# Designing a nanobody against a DUF1214 protein

The target is a DUF1214 domain-containing protein from Pseudomonadota: MGALGGEELRPHLASITSRASIHSPEGHRHPLRRGRHPHAGEYKLKVNDVPVGGFWSISVYNADGYFEPNDLNAYSLNNVTAKKDKDCSIEVQFGGCTENSVNCLPIVQGWNYMVRLYRPHKETLDGAWKFPAAMLAK

The starting binder is a 118-residue nanobody: EVQLVESGGGLVQPGGSLRLSCAASGYTFGILYMGWYRQAPGKGREFVAAIYNDIILGYADSVKGRFTISRDNSKNTVYLQMNSLRAEDTAVYYCAAEDHSRPGADYWGQGTQVTVSS

Computed backbone of the complex, before any changes:
Amino acid sequence: MGALGGEELRPHLASITSRASIHSPEGHRHPLRRGRHPHAGEYKLKVNDVPVGGFWSISVYNADGYFEPNDLNAYSLNNVTAKKDKDCSIEVQFGGCTENSVNCLPIVQGWNYMVRLYRPHKETLDGAWKFPAAMLAK
Amino acid sequence: EVQLVESGGGLVQPGGSLRLSCAASGYTFGILYMGWYRQAPGKGREFVAAIYNDIILGYADSVKGRFTISRDNSKNTVYLQMNSLRAEDTAVYYCAAEDHSRPGADYWGQGTQVTVSS
């Protein structure tokens, strides 16, 4: 993981992002041997007023931590290119994506996602504000 | 494995211009984030400018209006046009990239020296 709780500059190595965190989409418990697959559902999160000086992005990964090729060629979105609702919030959908879907990232079994915050404000660093979790919607 | 190669550094007089280039190779899905950082002797590495695909993310206040980041996505090459150079711009300039196809895959170039002296 490239996540750092605060920016620390080193002479030869430094994280490019000021903060990143990985998220698991599994919001409910079930035995894996019973065949429930996380990629069978649809998950959503809704966010506004993300306290960053730069921007933020979301990337979706397979269980091994890589992009999984998909027909929509959709792996990431960010607050600049995402479509906003009338209240200026951004709703992101994970799974159940079609070519007409808005802000939708395809998922596979065992998926996870990473939120990257560029130039985050203090409240993201101290935990007073947290990026909303993706929650099962269907 | 992603590799970054910078070029275009050199010695220039105050008020002069330089154009830095950074070419990325070894990627599978393309590189979304590319940026420029610099490190002056005895100081920490500082942000200069960044671009995400074709969206300019911003500039450090000390270079706004003088530096311009741009990118040729067909070549995965990022540029830094540096105009009106000042002595305080003297530093090693580093190209940086995030391979967003996997978490924590940050890459840095070897750096290119920019020296501004009268």

The site is rich in aromatic residues. The binder's CDR1 loop meets target Phe67, Tyr75 and Tyr118, CDR2 covers Phe55 and Val80, and CDR3 lies along Tyr61, Gly65 to Phe67, Met114 and Arg116.

All structures here, and all verdicts on whether binding rises or falls, are computed rather than measured. Each variant is made from the parent, the best design so far. Substituted residues always belong to the binder and their contact partners to the target. Numbering is sequential along each chain, not by an antibody scheme.

1. We change glutamate 98 to methionine, histidine 100 to asparagine, serine 101 to tyrosine and arginine 102 to tryptophan, in a stretch touching target Tyr61, Tyr66, Phe67, Arg116 and Tyr118. Does the binder hold on any differently? Yes, its predicted hold is far weaker. No reliable pose emerges, but methionine cannot replace Glu98's salt bridge to Arg116, one plausible cost.

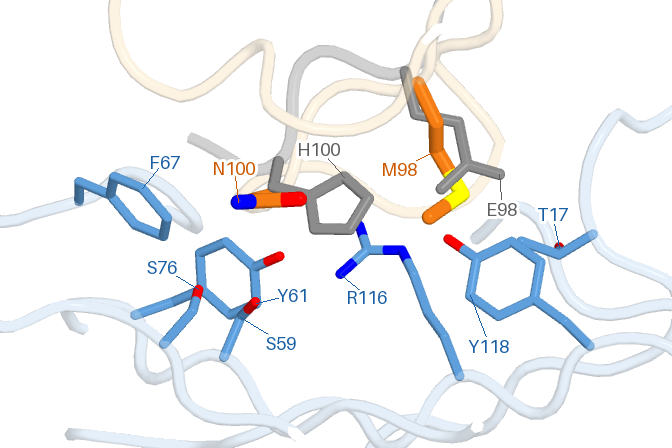
Histidine 100 to asparagine and glutamate 98 to methionine, overlaid on the parent's pose near target Tyr61 and Arg116, with old side chains gray, new ones orange and target residues blue. In every panel, a dashed line is a polar contact in that particular model; the text counts only contacts that most of the models share.

2. Leu32 grazes target Ser76, Glu98 pairs with Arg116, and Arg102 rests on Tyr66. Does changing leucine 32 to asparagine, glutamate 98 to lysine and arginine 102 to leucine improve binding? No, predicted binding declines sharply. The pose is uncertain, though Arg116 may repel the lysine.

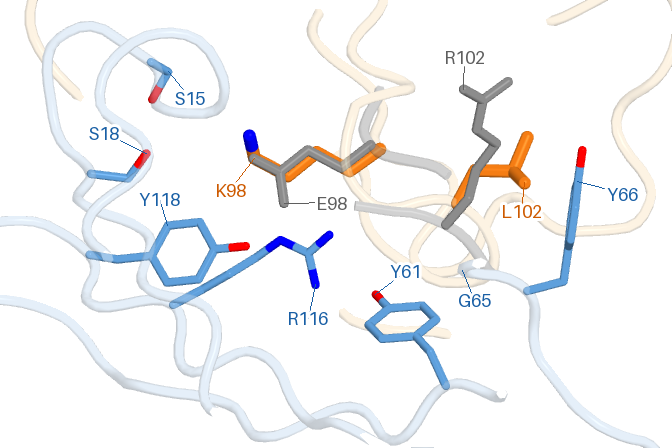
Glutamate 98 to lysine and arginine 102 to leucine, near target Arg116 and Tyr66.

3. Leu57 lies against target Phe55, while Asp106 has no stable partner. Do leucine 57 to valine and aspartate 106 to glutamate enhance affinity? No, computed affinity is comparable, and the parent stays. Val57 still reaches Phe55 in a shifted pose, and both substitutions preserve side-chain character, which probably explains the tie.

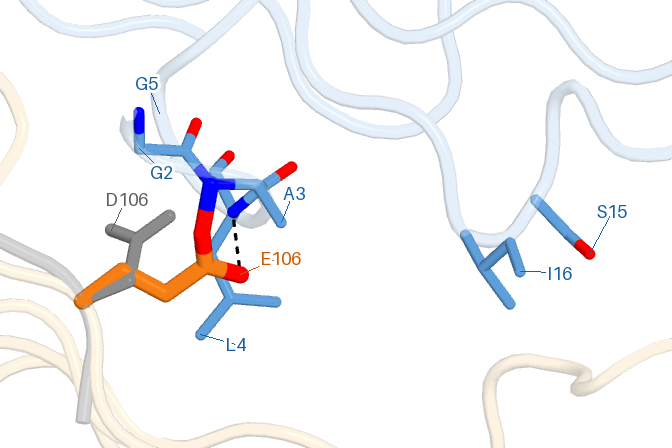
Aspartate 106 to glutamate, near target Leu4, Ser15 and Ile16.

4. Phe29 and Ser101 both touch target Phe67, and Tyr33 touches Tyr118. Where does a variant with phenylalanine 29 to tyrosine, tyrosine 33 to tryptophan and serine 101 to threonine land? Below the parent, in the prediction. All three add bulk, but without a dependable pose, crowding is only a guess.

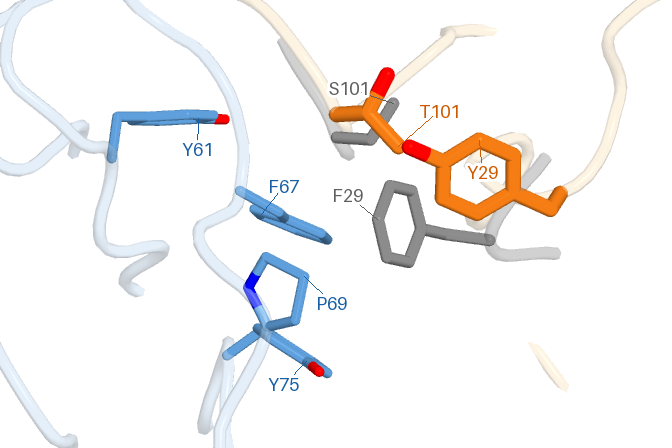
Serine 101 to threonine and phenylalanine 29 to tyrosine, near target Phe67 and Tyr75.

5. Tyr33 leans on target Tyr118, and Asp106 is unengaged. If we change tyrosine 33 to aspartate and aspartate 106 to glutamine, does the hold differ? Yes, it is predicted to be better, and this becomes the parent. Asp33 keeps the Tyr118 packing and adds a hydrogen bond, while Gln106 only brushes Leu9 and Arg10. The pose shifts, bringing binder Ile31 onto Phe67 and Tyr75. A carboxylate suits a tyrosine hydroxyl, though either substitution could be responsible.

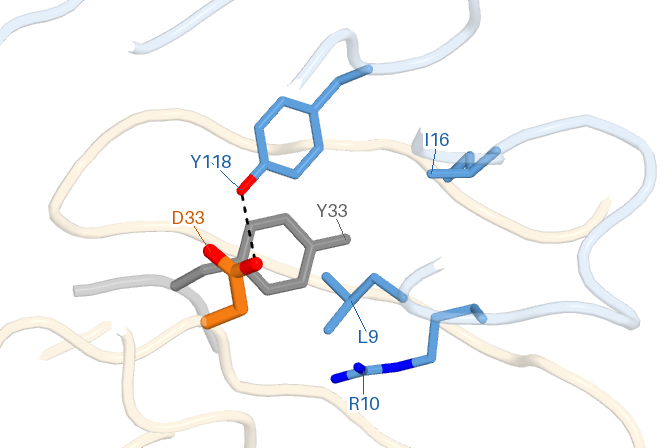
Tyrosine 33 to aspartate, near target Arg10 and Tyr118.

6. Next come isoleucine 31 to valine, leucine 57 to phenylalanine, alanine 96 to leucine and glutamate 98 to threonine. Ile31 and Leu57 touch target aromatics, Ala96 has no partner, and Glu98 pairs with Arg116. Is binding improved? No, modelled binding falls steeply. Leu96 finds Leu13, but Val31 loses Tyr75, Phe57 disengages and the salt bridge disappears, losses that likely outweigh the gain.

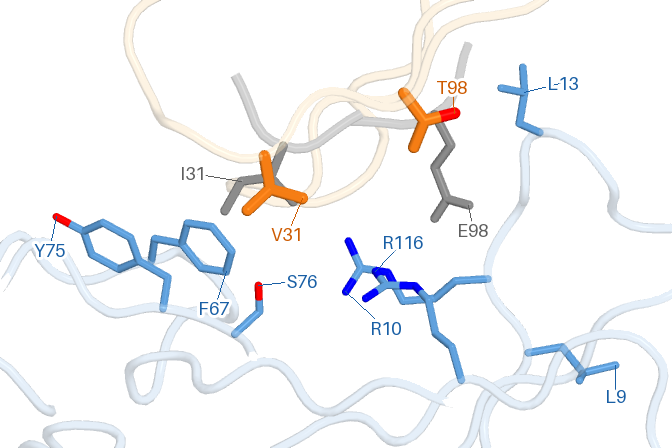
Glutamate 98 to threonine and isoleucine 31 to valine, near target Leu13, Phe67 and Arg116.

7. Phe29 touches target Phe67, Pro69 and Tyr75, Ile55 and Leu57 share Phe55, and His100 meets Tyr61 and Arg116. Do phenylalanine 29 to tyrosine, isoleucine 55 to valine, leucine 57 to glutamine and histidine 100 to tyrosine enhance affinity? No, predicted affinity is diminished. Tyr100 adds hydrogen bonds to Ser57 and Tyr118, but Tyr29 loses Pro69 and Val55 loses Phe55. The polar gains may not repay the lost packing.

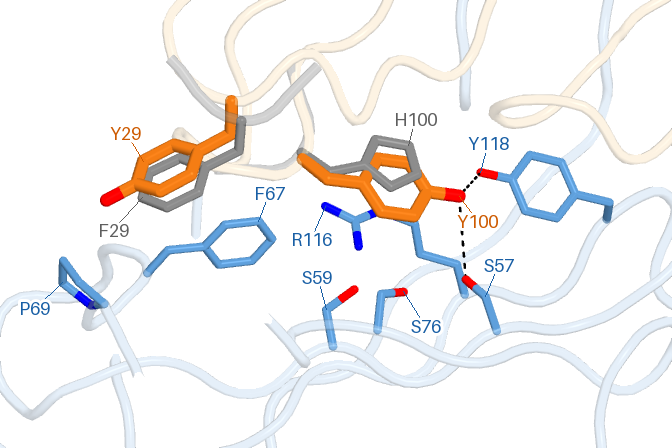
Histidine 100 to tyrosine and phenylalanine 29 to tyrosine, near target Ser57, Phe67 and Tyr118.

8. Phe29 sits by target Phe67 and Pro69, Tyr59 has no steady partner, and Glu98 holds Arg116. Where do phenylalanine 29 to leucine, tyrosine 59 to phenylalanine and glutamate 98 to phenylalanine leave the design? Far below the parent, by computation. Phe98 trades the salt bridge for contact with Arg10, Leu29 misses Pro69, and binder Ile31 leaves its aromatic partners. Any of these could contribute.

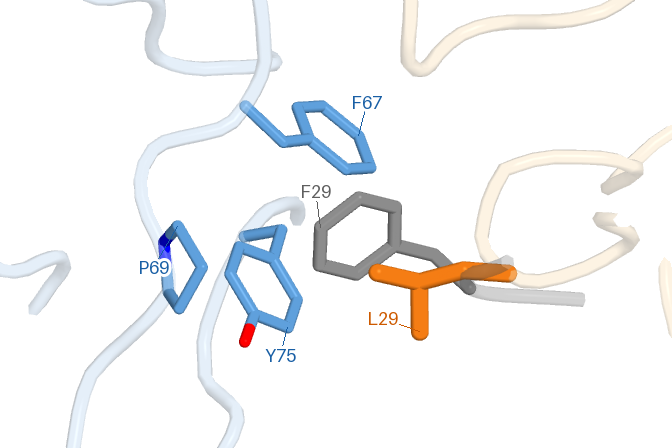
Phenylalanine 29 to leucine, near target Phe67, Pro69 and Tyr75.

9. Phe29 and Ile31 share target Phe67 and Tyr75, while Pro103 rests on Tyr61 and Met114. With phenylalanine 29 to tyrosine, isoleucine 31 to valine and proline 103 to isoleucine, does the grip change? Yes, the predicted grip is stronger, and all three carry forward. Positions 29 and 31 shed some packing, but Ile103 keeps its partners and adds a backbone hydrogen bond with Gly65. Proline has no backbone NH to donate, so replacing it plausibly helps.

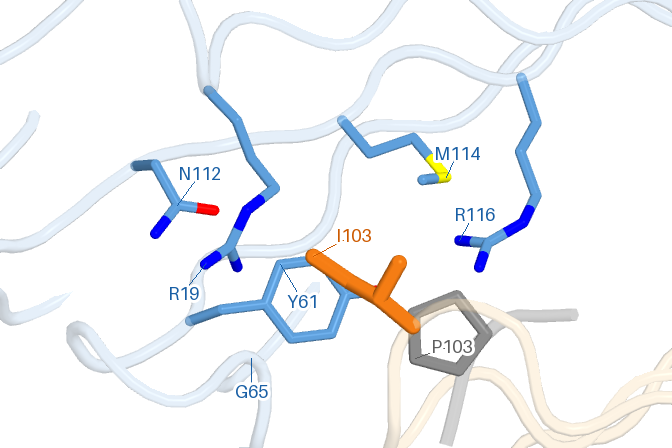
Proline 103 to isoleucine, near target Tyr61, Gly65 and Met114.

10. Tyr52 and Ile55 cover target Phe55, with Ile55 also reaching Val80. Do tyrosine 52 to lysine and isoleucine 55 to valine improve binding? No, it is expected to decline greatly. Both positions leave that patch, and in the shifted pose binder Asp33 loses Tyr118. A charge and a shorter side chain probably make poor cover for a hydrophobic surface.

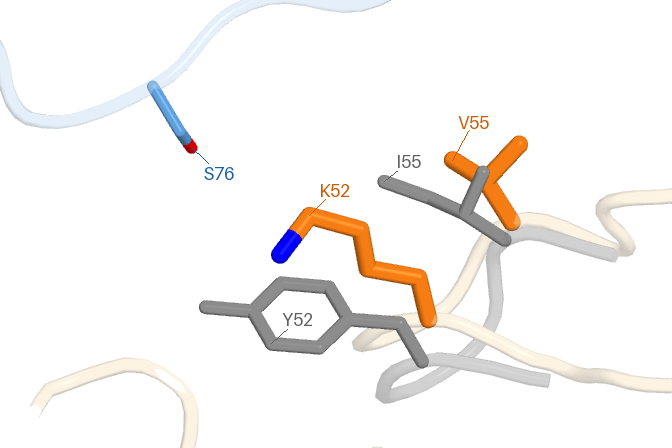
Isoleucine 55 to valine and tyrosine 52 to lysine near target Ser76, with the parent overlaid on the new pose.

11. Val31 and Ser101 touch target Phe67, Ile103 bonds to Gly65, and Gln106 is free. Do valine 31 to isoleucine, serine 101 to glutamine, isoleucine 103 to proline and glutamine 106 to glutamate raise affinity? No, computed affinity drops. The Phe67 contacts survive and Glu106 meets Leu13, but Pro103 forfeits the Gly65 bond, a likely contributor.

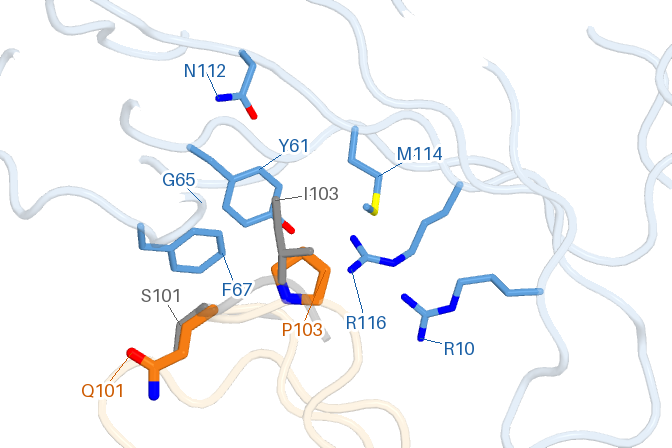
Isoleucine 103 to proline and serine 101 to glutamine, near target Gly65 and Phe67.

12. Tyr29 touches target Phe67 and Tyr75, Asp33 bonds to Tyr118, Ile103 bonds to Gly65, and Gln106 remains free. Where do tyrosine 29 to phenylalanine, aspartate 33 to tyrosine, isoleucine 103 to proline and glutamine 106 to aspartate land? Far below the parent in predicted binding. These reversions remove both hydrogen bonds, and Phe29 disengages as the pose moves, which together may explain the fall.

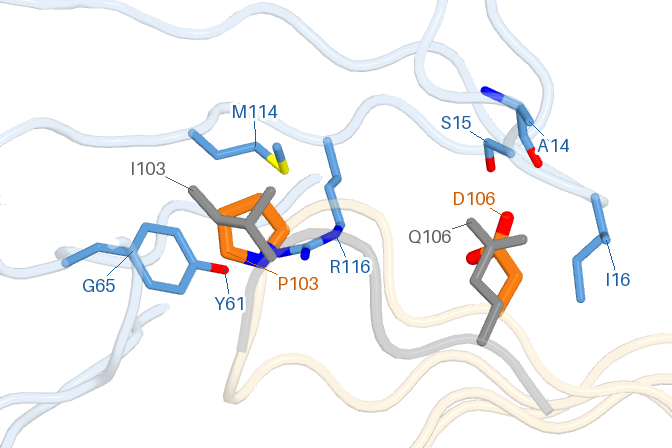
Isoleucine 103 to proline and glutamine 106 to aspartate, near target Ala14, Gly65 and Met114.

13. Asp33 bonds to target Tyr118, and Arg102 lies on Tyr66. If we change aspartate 33 to histidine and arginine 102 to asparagine, does the hold differ? Yes, the modelled hold is much weaker. Asn102 retains Tyr66, while His33 touches Leu13 and Tyr118 without the hydrogen bond, suggesting that packing alone is insufficient there.

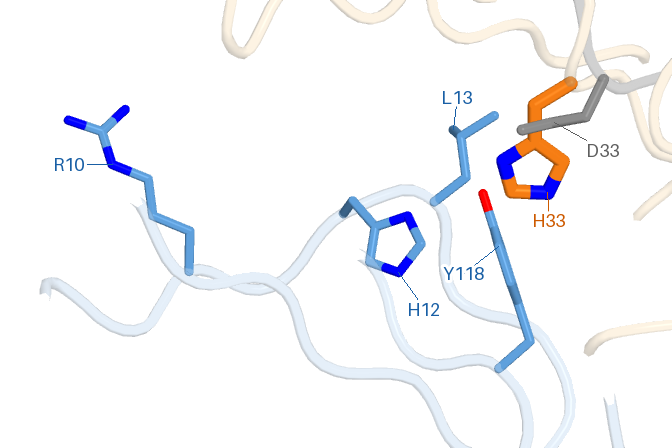
Aspartate 33 to histidine, near target Leu13 and Tyr118.

14. Asp33 engages target Tyr118, and Ser101 pairs backbones with Phe67. Is binding better with aspartate 33 to threonine and serine 101 to leucine? No, it is predicted to be far worse. Leu101 keeps the backbone bond, but Thr33 scarcely reaches Tyr118 and binder Val31 slips off Phe67. Suspicion again falls on position 33.

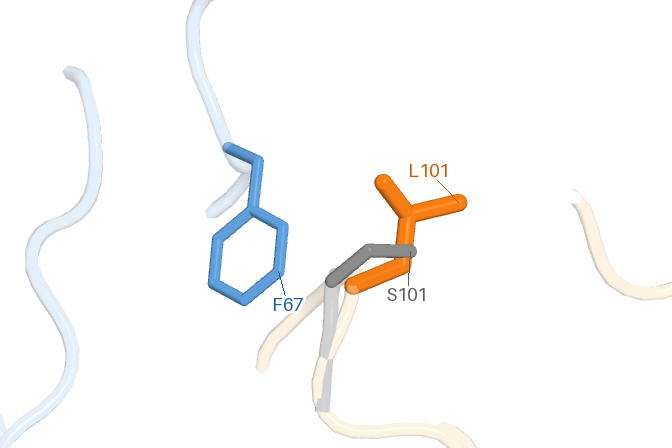
Serine 101 to leucine, beside target Phe67.

15. Val31 touches target Phe67, Gly58 skims Arg119, and Gly35 and Gln106 lack stable partners. Do valine 31 to isoleucine, glycine 35 to aspartate, glycine 58 to phenylalanine and glutamine 106 to asparagine enhance affinity? Yes, predicted affinity is enhanced, giving a new parent. Ile31 keeps Phe67, Asp35 forms a salt bridge with Arg10, Asn106 hydrogen-bonds to that same arginine, and Phe58 settles against His12 and Arg119. Binder Leu57 loses its packing as the pose shifts, but the new contacts apparently more than compensate.

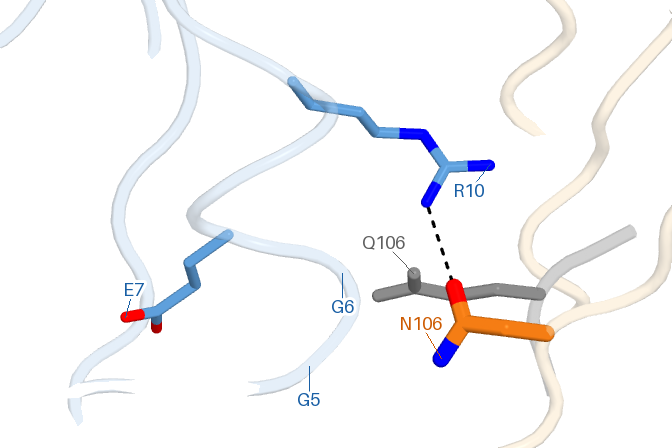
Glutamine 106 to asparagine, near target Glu7 and Arg10.

16. Asp33 still holds target Tyr118, and Phe58 touches His12 and Arg119. Where do aspartate 33 to serine and phenylalanine 58 to tryptophan place the variant? Far below the parent, as modelled. Ser33 bonds to Arg10 instead, and Trp58 trades His12 for Phe55 and Tyr118. The larger ring seemingly cannot offset the lost contacts, and may itself disturb the pose.

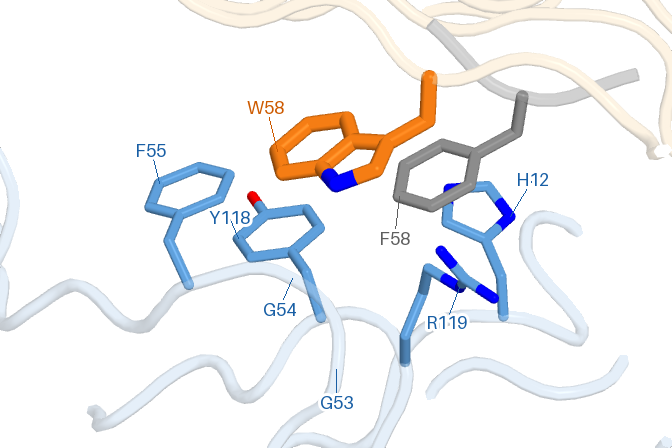
Phenylalanine 58 to tryptophan, near target His12, Phe55, Tyr118 and Arg119.

17. Tyr29 touches target Phe67 and Tyr75, Asp33 and Tyr52 share Tyr118, Tyr52 also covers Phe55, and Phe58 meets His12 and Arg119. Do tyrosine 29 to phenylalanine, aspartate 33 to glutamate, tyrosine 52 to asparagine and phenylalanine 58 to glycine alter the hold? Yes, it is predicted to loosen. Phe29 and Glu33 preserve their contacts, while Asn52 and Gly58 hardly reach the target, so the missing rings are the likelier cause.

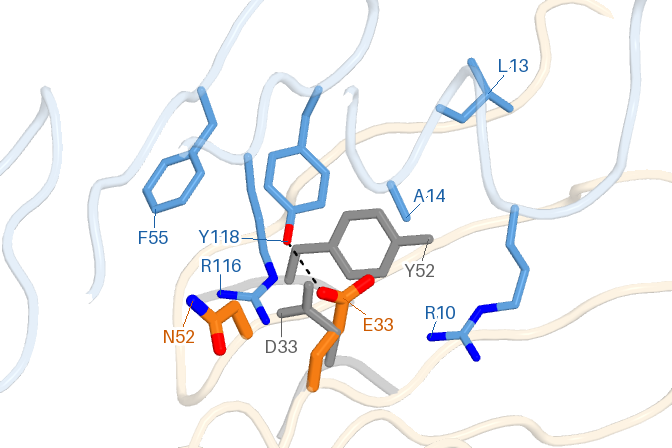
Aspartate 33 to glutamate and tyrosine 52 to asparagine, near target Phe55 and Tyr118.

18. Ile31 touches target Phe67, His100 meets Tyr61 and Arg116, and Ile103 contacts Tyr61, Gly65 and Met114. Do isoleucine 31 to leucine, histidine 100 to tyrosine and isoleucine 103 to serine improve binding? No, computed binding declines sharply. Tyr100 again bonds to Ser57 and Tyr118, and Ser103 keeps the Gly65 bond. However, Ser103 loses Met114 and Leu31 disengages, suggesting that hydrophobic packing matters too.

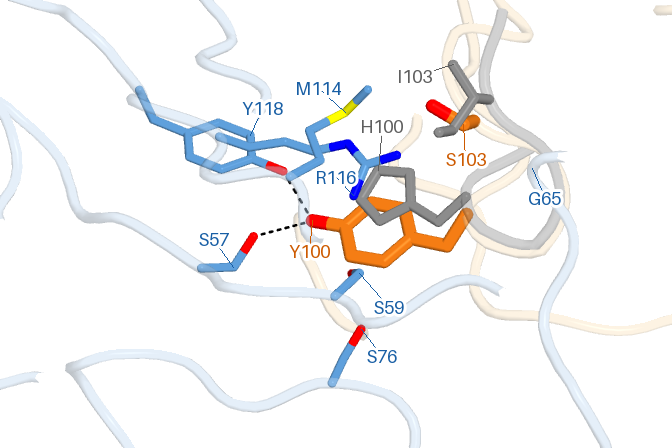
Histidine 100 to tyrosine and isoleucine 103 to serine, near target Ser57, Gly65, Met114 and Tyr118.

The best design is variant 15, predicted to bind far better than the start: EVQLVESGGGLVQPGGSLRLSCAASGYTYGILDMDWYRQAPGKGREFVAAIYNDIILFYADSVKGRFTISRDNSKNTVYLQMNSLRAEDTAVYYCAAEDHSRIGANYWGQGTQVTVSS

It differs from the start by Tyr29, Asp33, Asp35, Phe58, Ile103 and Asn106, and its interface is modelled with confidence.

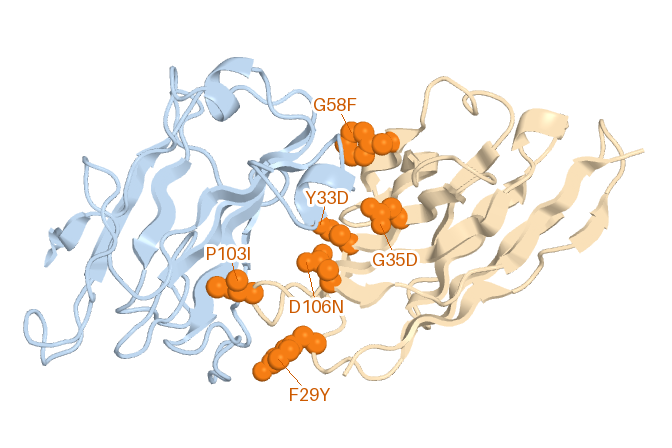
The final complex, with the target pale blue, the binder pale orange and side chains that differ from the start as orange spheres.

What does this target want from a binder? Substitutions came in groups, so individual preferences remain inferences. The predictions favor carboxylates at binder positions 33, 35 and 98, facing target Tyr118, Arg10 and Arg116 respectively, with a neutral amide at 106 also meeting Arg10. They favor aromatic rings at 29, 52 and 58, against Phe67 and Tyr75, Phe55 and Tyr118, and His12 and Arg119, supported by branched hydrophobic side chains at 31 and 55. In CDR3, they favor backbone hydrogen bonds from 100, 101 and 103 to target Tyr61, Phe67 and Gly65, with isoleucine at 103 also covering Met114.

The predictions argue against removing the negative charge at 33 or 98, stripping the rings from 52 or 58, placing proline or serine at 103, and giving up hydrophobic packing for extra side-chain hydrogen bonds.